A methionine on one of the target's helices lay against both helices of the starting design, a 66-residue minibinder. The target was a ferritin-like domain-containing protein from Rhodobacterales.

Target sequence: MATTVGTENTAEKLIENCILLEHDAIAAYDTVIERLDSAEYKAQVSAFRDDHHAHLDALRTLAEAHGVTPPTEGDMKQMLTTGKVKLADMMGDDASILRAMSTNESDTVSAYQHASENASLPAEMAGMVETALADEKRHKAWMESHSTAD

Starting binder sequence: SALERLYREFEESLDDLVRRIDAVRASGGDDDDAKAEINELAAEAILVQIETLQKSAQIRIQASNQ

Backbone model:
């Protein structure tokens, strides 16, 4: 089911839920980067992860300005550690890994598209939303073009 | 909690996939059909991990909206 992030009725909830979604994205990127075999793909996907960190930084600044305590990554690090232990001897091919990741990018595209159309979007947030939407579309396009090697 | 249940289900799913991979290795060794099946199972395991992250975020977003 497509995410409803970006459709919130208040600026505060919009900011908070975008932060939650960015934590999810970064955790997914950490997983993908560890499993990729190609050094070139690792480097490209790492650059995409840096974009998500930049989005998160901008969202935290907005949260402070709006009196929102930014949510943390929660138990996502614990879950990733559990997955690392159980999958330690596994390696899928890079195309299959990127196909799995592209579903995560579809959520971030949807969220920032919704945010860009949201009447509750604060004026000071509009610039980062425009940038984030462009970034996520670029990330998704790259992953899709490299996920069909079979 | 819903998160604790989700994480337990995730661990069980990964354990099942690891067992299935081990069974393929034991029966097929290094032949091409066995390698292809292992690769599909490994991709499924990564997808399960990604889907679990998405579900945990959805649970936290729903709680935030309350």
């Amino acid at each position: 089911m497509a995410t409803t992030v970006g459709t919130e009725n208040t600026a505060e909830k919009l900011i908070e839920n975008c932060i939650l979604l960015e934590h999810d994205a970064i955790a997914a990127y950490d997983t993908v980067i560890e499993r990729l075999d190609s050094a070139e793909y690792k480097a490209q996907v790492s650059a995409f992860r840096d974009d998500h960190h930049a989005h998160l930084d901008a969202l935290r600044t907005l949260a402070e300005a709006h009196g929102v305590t930014p949510p943390t990554e929660g138990d996502m690090k614990q879950m990733l550690t559990t997955g690392k232990v159980k999958l330690a001897d596994m390696m899928g091919d890079d195309a299959s890994i990127l196909r799995a990741m592209s579903t995560n990018e579809s959520d971030t595209v949807s969220a920032y598209q919704h945010a860009s159309e949201n009447a509750s979007l604060p004026a000071e947030m509009a610039g980062m939303v425009e940038t984030a939407l462009a970034d996520e579309k670029r990330h998704k396009a790259w992953m899709e073009s490299h996920s069909t090697a079979d | 909690s819903a998160l604790e249940r989700l994480y337990r289900e995730f661990e069980e799913s990964l354990d099942d996939l690891v067992r299935r991979i081990d069974a393929v290795r034991a029966s097929g060794g290094d032949d091409d059909d066995a390698k292809a099946e292992i690769n599909e199972l490994a991709a499924e395991a990564i997808l399960v991990q990604i889907e679990t992250l998405q579900k945990s975020a959805q649970i936290r977003i729903q709680a935030s909206n309350q």

Every structure and outcome here was computed, with no measured affinity behind it. All mutations were in the binder, and each mutant was compared with its parent, the best design up to that point.

The p.Glu11Leu + p.Leu53Glu mutant was predicted to bind far less strongly. Glu11, in the first helix, had rested on the target's Thr82, while Leu53, in the second, had nestled among the target's Ala27, Ala28, Met76, Met79 and Leu80. The mutant could not be placed reliably. Burying a carboxylate in that nonpolar pocket was a plausible cost, although the two mutations were not separated.

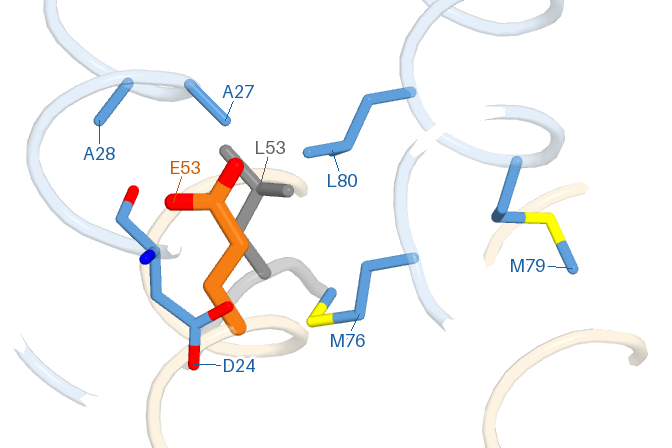
The p.Leu53Glu site near the target's Ala27, Met76 and Met79, with the old side chain gray, the new one orange and target residues blue. In every panel, a dashed line is a polar contact in that particular model; a bond that most other predictions lack is treated as absent in the text.

The p.Glu11Val + p.Ile61Leu mutant was predicted to engage the target much less strongly than the parent did. Ile61 had touched the target's Val5, Asn17 and Leu20. Leucine branches differently and may have fitted poorly, while valine at 11 is a weak helix former. With no dependable model of the complex, both explanations remained conjecture.

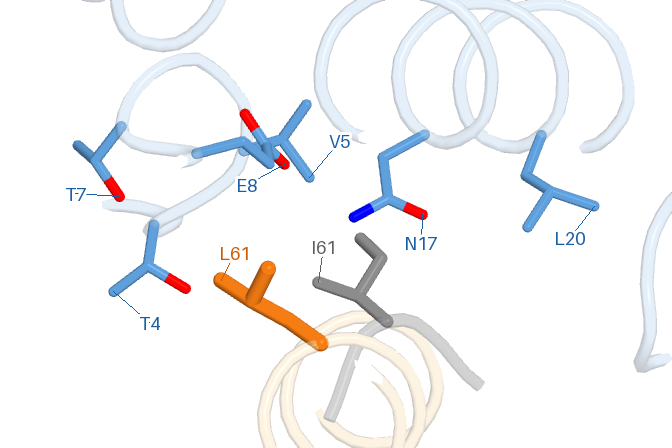
Position 61 with p.Ile61Leu, beside the target's Val5, Asn17 and Leu20.

When it came to p.Leu17Phe + p.Leu53Tyr, predicted binding got worse. Leu17, in the first helix, had only grazed the target's Met90, whereas Leu53 had occupied the pocket. The new arrangement was uncertain, but a rigid ring with a hydroxyl may have suited that pocket poorly.

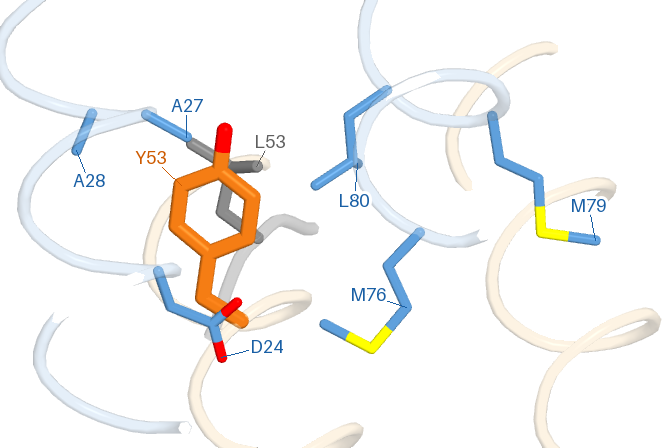
The p.Leu53Tyr mutation among the target's Ala27, Ala28, Met76 and Met79.

There was reason to expect that p.Arg25Ala + p.Leu53Phe made binding weaker. Arg25, in the first helix, had been in marginal contact with the target's Asp89. Again no trustworthy complex emerged. Phenylalanine lacks tyrosine's hydroxyl, so ring shape became a suspect at 53, though the loss of arginine could also have mattered.

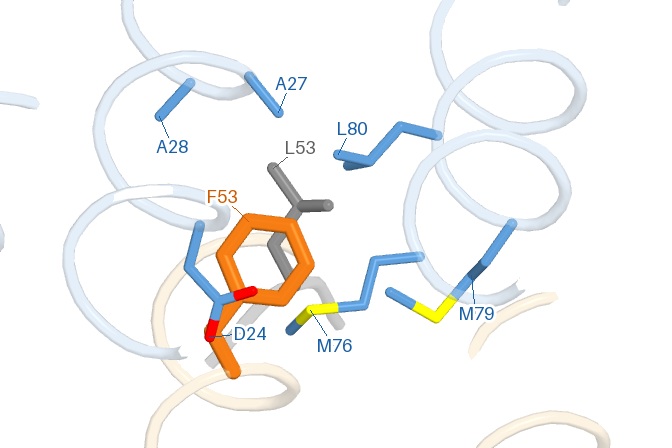
A view of p.Leu53Phe with the target's Ala27, Met79 and Leu80.

With p.Leu53Trp swapped in, the design ended up a weaker binder in the prediction. Its position on the target was unresolved, but this single mutation showed that a larger hydrophobic side chain was no substitute for leucine. The indole was probably too bulky for the space between the target's alanines and methionines.

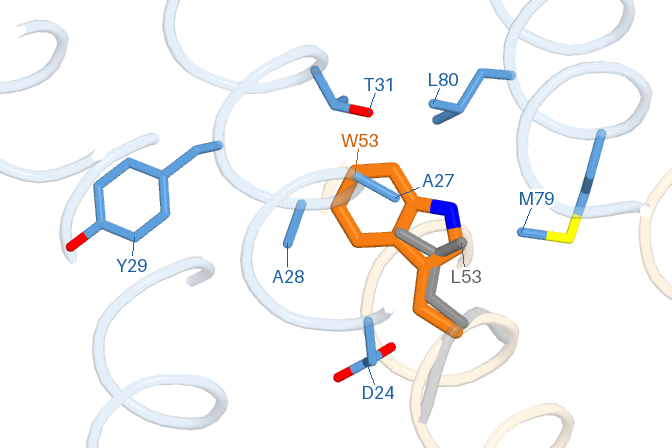
The p.Leu53Trp mutant laid onto the earlier design's pose, near the target's Ala27, Thr31 and Met79.

Against the target, p.Gln49Asn + p.Leu53Val made for a worse predicted binder. Gln49, a helical turn before Leu53, had leaned on the target's Thr31. Both replacements were shorter and less favorable in a helix, so they may have fallen short of their partners, but the binding geometry was too uncertain to tell.

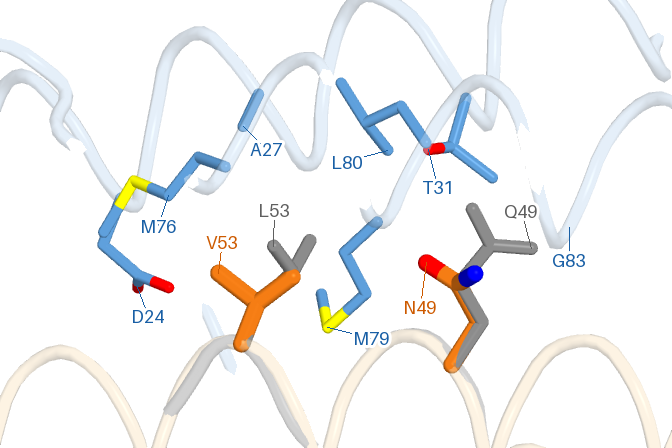
The p.Gln49Asn + p.Leu53Val mutant overlaid on the earlier design's pose, with the target's Ala27, Thr31 and Met79.

The p.Tyr7Glu + p.Asn39Phe mutant was expected to bind much more weakly. Tyr7, in the first helix, had covered the target's Asp75 and Met79; Asn39, in the second, had skimmed the target's Met91, Gly92, Asp93 and Ser96. No reliable placement was found. Trading the ring for a negative charge near Asp75 could have hurt, as could the added bulk at 39.

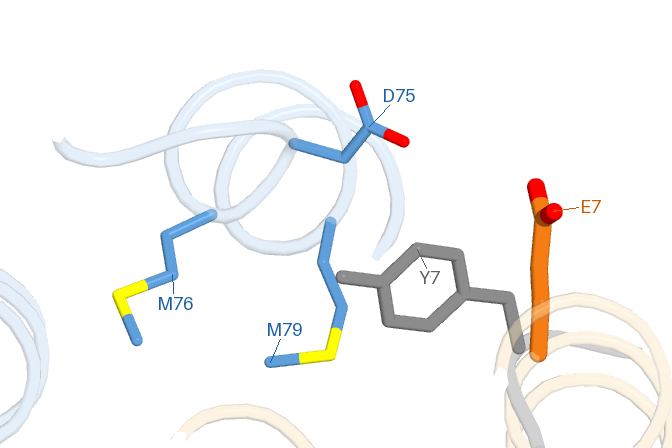
The p.Tyr7Glu mutation superimposed on the earlier design's pose, by the target's Asp75, Met76 and Met79.

The p.Asn65Asp mutant engaged the target less strongly than the parent did, according to the prediction. Asn65, near the binder's C-terminus, had hydrogen-bonded to the target's Asn17. Aspartate cannot donate a side-chain hydrogen bond and might have been repelled by the target's Glu16, although the mutant's contacts could not be established.

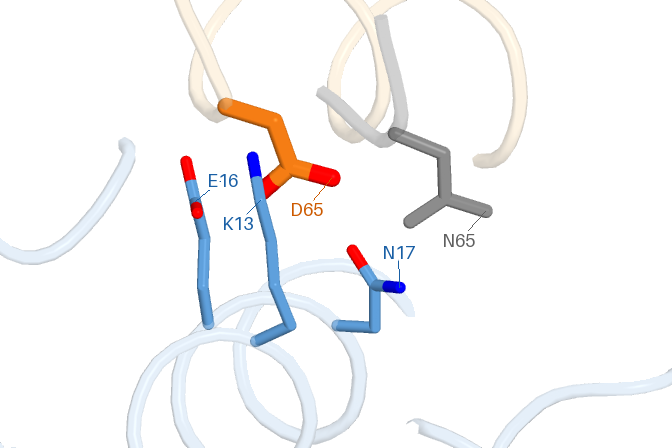
The p.Asn65Asp mutation set on the earlier design's pose, near the target's Lys13, Glu16 and Asn17.

When it came to p.Leu3Arg + p.Ala57Arg, predicted binding got better. Leu3, near the N-terminus, had lacked a steady partner, but Arg3 formed a salt bridge with the target's Asp75. Ala57, in the second helix, had simply touched the target's Asp24. Arg57 lay along the target's Leu20 and Leu21, hydrogen-bonded to Thr3, and formed salt bridges with Asp24 and Asp107.

Arginine's hydrocarbon stem and charged tip seemed well matched to this patch of leucines and acids, though the credit could not be divided between the mutations. Both were carried into the new parent.

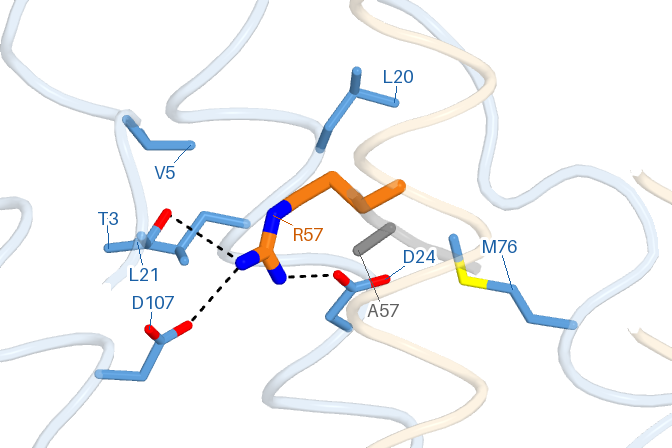
The p.Ala57Arg mutation with the target's Thr3, Leu20, Leu21, Asp24 and Asp107.

There was reason to expect that p.Arg3Gln + p.Ile46Tyr weakened binding. Gln3 lost the salt bridge to the target's Asp75, and the binder's Tyr7 lost its hydrogen bond there. In the second helix, Tyr46 kept isoleucine's contacts with the target's Ile97 and Ala100 but exchanged Arg35 for Val32 and Leu87. The lost charge or the larger ring could have been responsible.

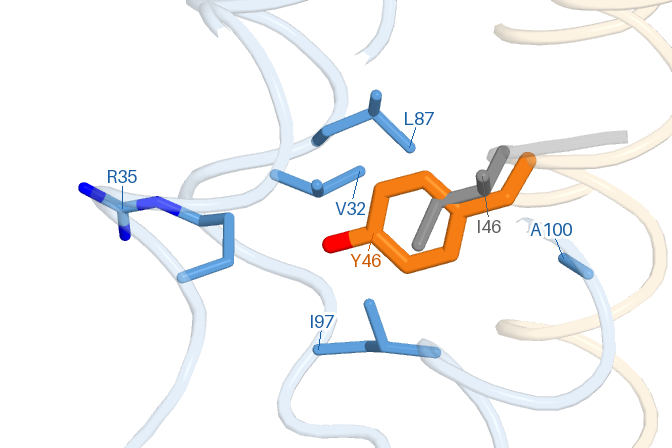
Position 46 with p.Ile46Tyr, among the target's Val32, Leu87, Ile97 and Ala100.

With p.Ser56Asn swapped in, the design ended up a stronger predicted binder. Neither side chain at this second-helix position touched the target consistently, and the binder's Leu53 actually lost contact with the target's Leu80. The contacts did not explain the gain. Asn56 joined both arginines in the parent.

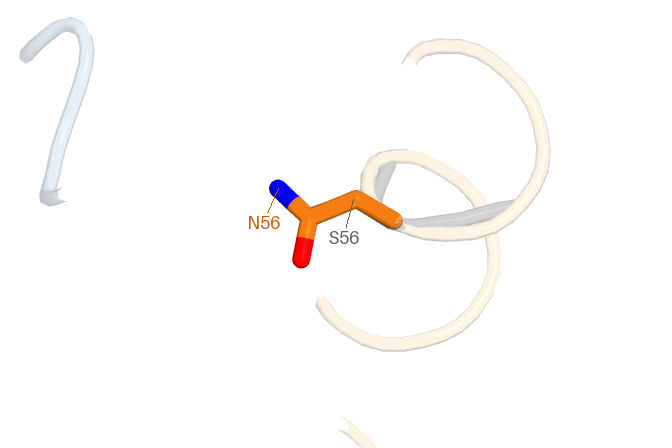
The p.Ser56Asn site, with no target residue close enough to be drawn.

Against the target, p.Ala42Trp + p.Arg57His made for a far worse binder in the prediction. Ala42, in the second helix, had brushed the target's Arg35 and the loop from Met90 to Gly92. The complex could no longer be modelled with confidence. Tryptophan may have crowded that loop, while histidine, shorter and mostly uncharged, was unlikely to replace arginine's salt bridge to the target's Asp24.

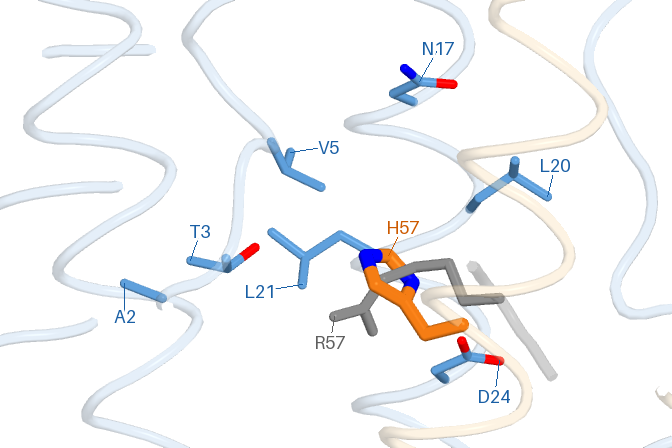
A view of p.Arg57His beside the target's Leu20, Leu21 and Asp24.

The p.Val18Leu + p.Arg57Val mutant was computed to bind far less strongly. Leu18, in the first helix, kept valine's contact with the target's Met90 and added Lys86, while the binder's Asp15 stopped resting against that lysine. Val57 still touched the target's Leu20 and Asp24 but gave up Leu21 and the salt bridge. The new nonpolar contacts apparently did not compensate.

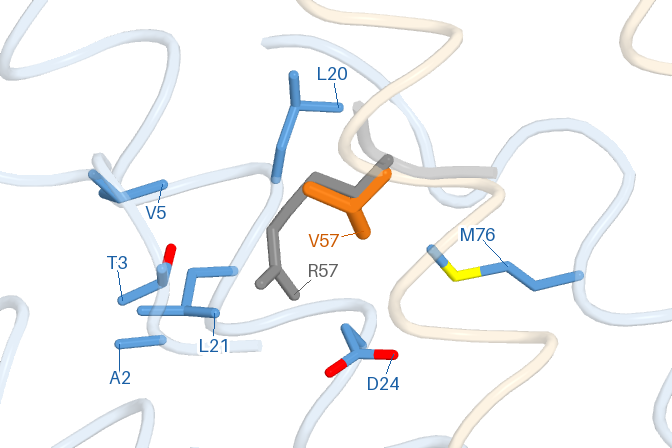
The p.Arg57Val mutation near the target's Leu20, Leu21 and Asp24.

The p.Leu47Glu mutant was predicted to engage the target about as strongly as the parent did. Glutamate preserved this second-helix position's contact with the target's Ala100, perhaps through its methylene groups, and small gains and losses appeared elsewhere. The position seemed exposed enough to tolerate a charge, but the parent kept leucine.

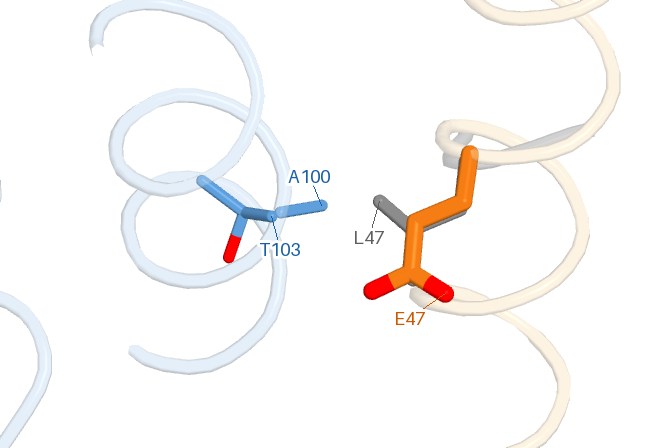
Position 47 with p.Leu47Glu, beside the target's Ala100 and Thr103.

When it came to p.Ile38Ala + p.Arg57Val, predicted binding got worse. Position 38, in the second helix, only grazed the target's Met91 with either side chain. Val57 again lacked the salt bridge to the target's Asp24, and the binder's Asn39 again lost its hydrogen bond to the backbone of the target's Asp93. The repeated decline pointed toward Arg57, although it was never replaced alone.

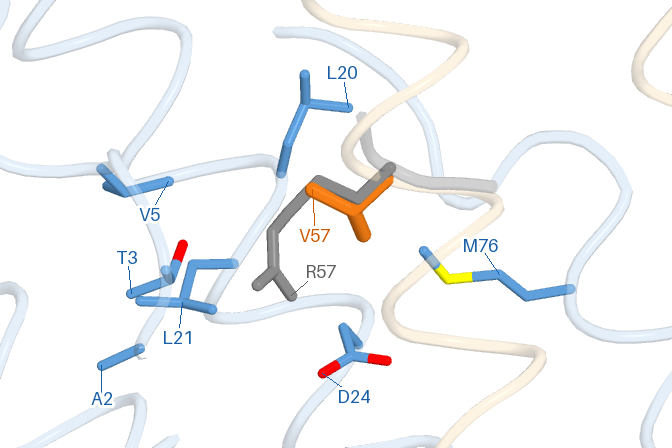
The p.Arg57Val site with the target's Thr3, Leu20, Leu21 and Asp24.

There was reason to expect that p.Glu11Gln + p.Arg25Glu left binding about the same. Glu11 had rested on the target's Thr82 and Lys86, whereas Gln11 only skimmed Met79 and Thr82. Glu25 lost arginine's hydrogen bond to the backbone of the target's Asp89. The binder's Phe10, Thr52 and Leu53 all gained contact with the target's Leu80, possibly offsetting the losses. Neither mutation was kept.

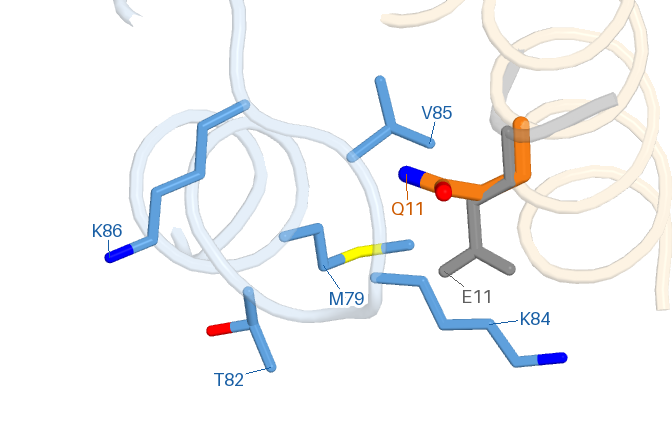
The p.Glu11Gln mutation near the target's Met79, Thr82 and Lys86.

With p.Leu53Asn swapped in, the design ended up a weaker predicted binder. Leucine had touched the target's Asp24, Ala27, Ala28, Met76 and Met79; asparagine retained only Met76. Taken with the charged, aromatic and shorter replacements, this single mutation suggested that the pocket needed both leucine's shape and its nonpolar character.

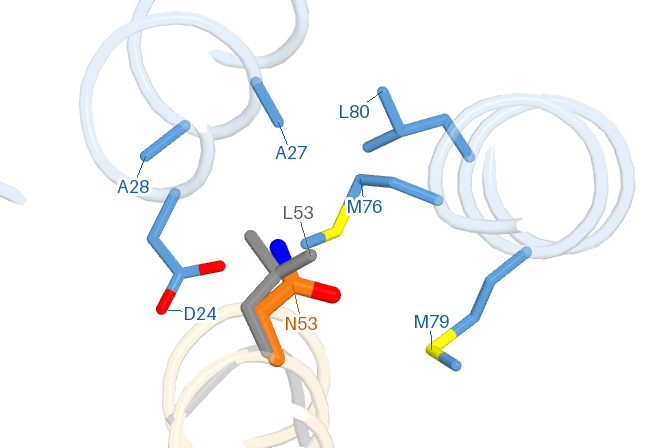
A view of p.Leu53Asn among the target's Ala27, Ala28, Met76 and Met79.

Against the target, p.Arg3Leu + p.Ile50Leu made for a worse predicted binder. Leu3 could not maintain the salt bridge to the target's Asp75, and, as with Gln3, the binder's Tyr7 lost its hydrogen bond there. In the second helix, Leu50 kept isoleucine's contact with the target's Met101 but traded Asn104 for Ala28 and Ala100. The recurring loss at Asp75 hinted that Arg3 helped, without isolating it.

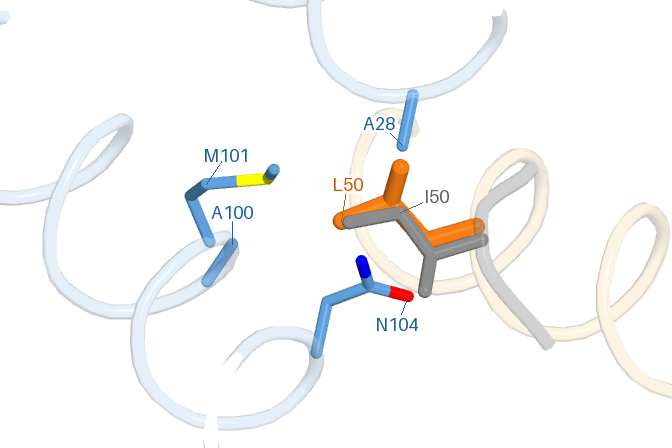
The p.Ile50Leu mutation beside the target's Ala28, Ala100, Met101 and Asn104.

The p.Ala42Met + p.Gln49Leu mutant was predicted to bind more strongly. Where Ala42 had made only glancing contact, Met42 settled against the target's Arg35, Met90, Gly92 and Ile97. Gln49 had loosely bordered the target's Thr31, Met79, Leu80, Gly83 and Leu87, whereas Leu49 sat firmly on Thr31. A flexible methionine may have filled space that tryptophan could not, and leucine may have suited the nonpolar surroundings better than an amide. Their contributions were not separated, and both were kept.

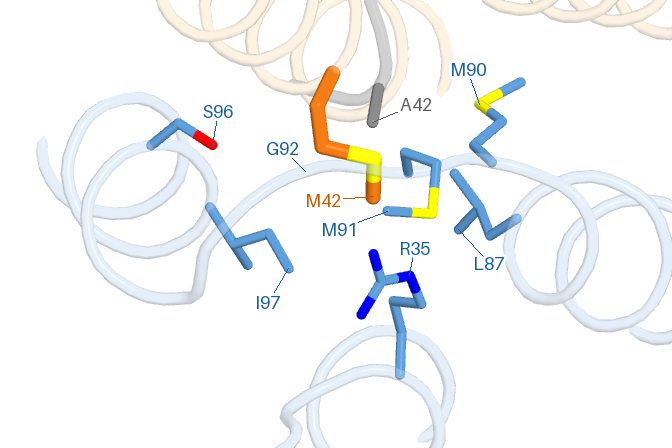
Position 42 with p.Ala42Met, among the target's Arg35, Met90, Gly92 and Ile97.

The best design overall therefore carried p.Leu3Arg + p.Ala42Met + p.Gln49Leu + p.Ser56Asn + p.Ala57Arg. It was predicted to bind far better than the starting design, with a confidently modelled interface.

Final binder sequence: SARERLYREFEESLDDLVRRIDAVRASGGDDDDAKAEINELMAEAILVLIETLQKNRQIRIQASNQ

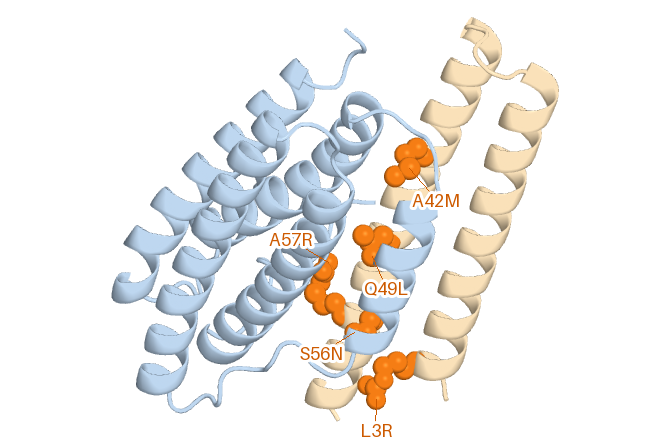
The whole final complex, with the target pale blue, the binder pale orange and side chains differing from the start as orange spheres.

The predictions favored a nonpolar center. The binder's Leu53 filled the pocket by the target's Ala27, Ala28, Met76 and Met79, with Tyr7 and Phe10 also covering Met79. The binder's Met42, Ile46, Leu49 and Ile50 extended this surface toward the target's Thr31, Ile97 and Met101, while its Leu14, Val18 and Ile21 lined the target's Met90.

Around that center, they favored a long, positive side chain at binder position 57 for the target's Asp24 and neighboring leucines, and a neutral amide at 65. Asn56 was favored for unclear reasons, and Arg3 more tentatively, since its salt bridge was not among the final model's contacts. Position 47 tolerated glutamate. The changes to avoid were aromatic, polar or shorter side chains at 53 and aspartate at 65, along with, on the evidence of paired mutations only, shorter residues at 57, glutamate at 7 and bulky rings at 42 or 46.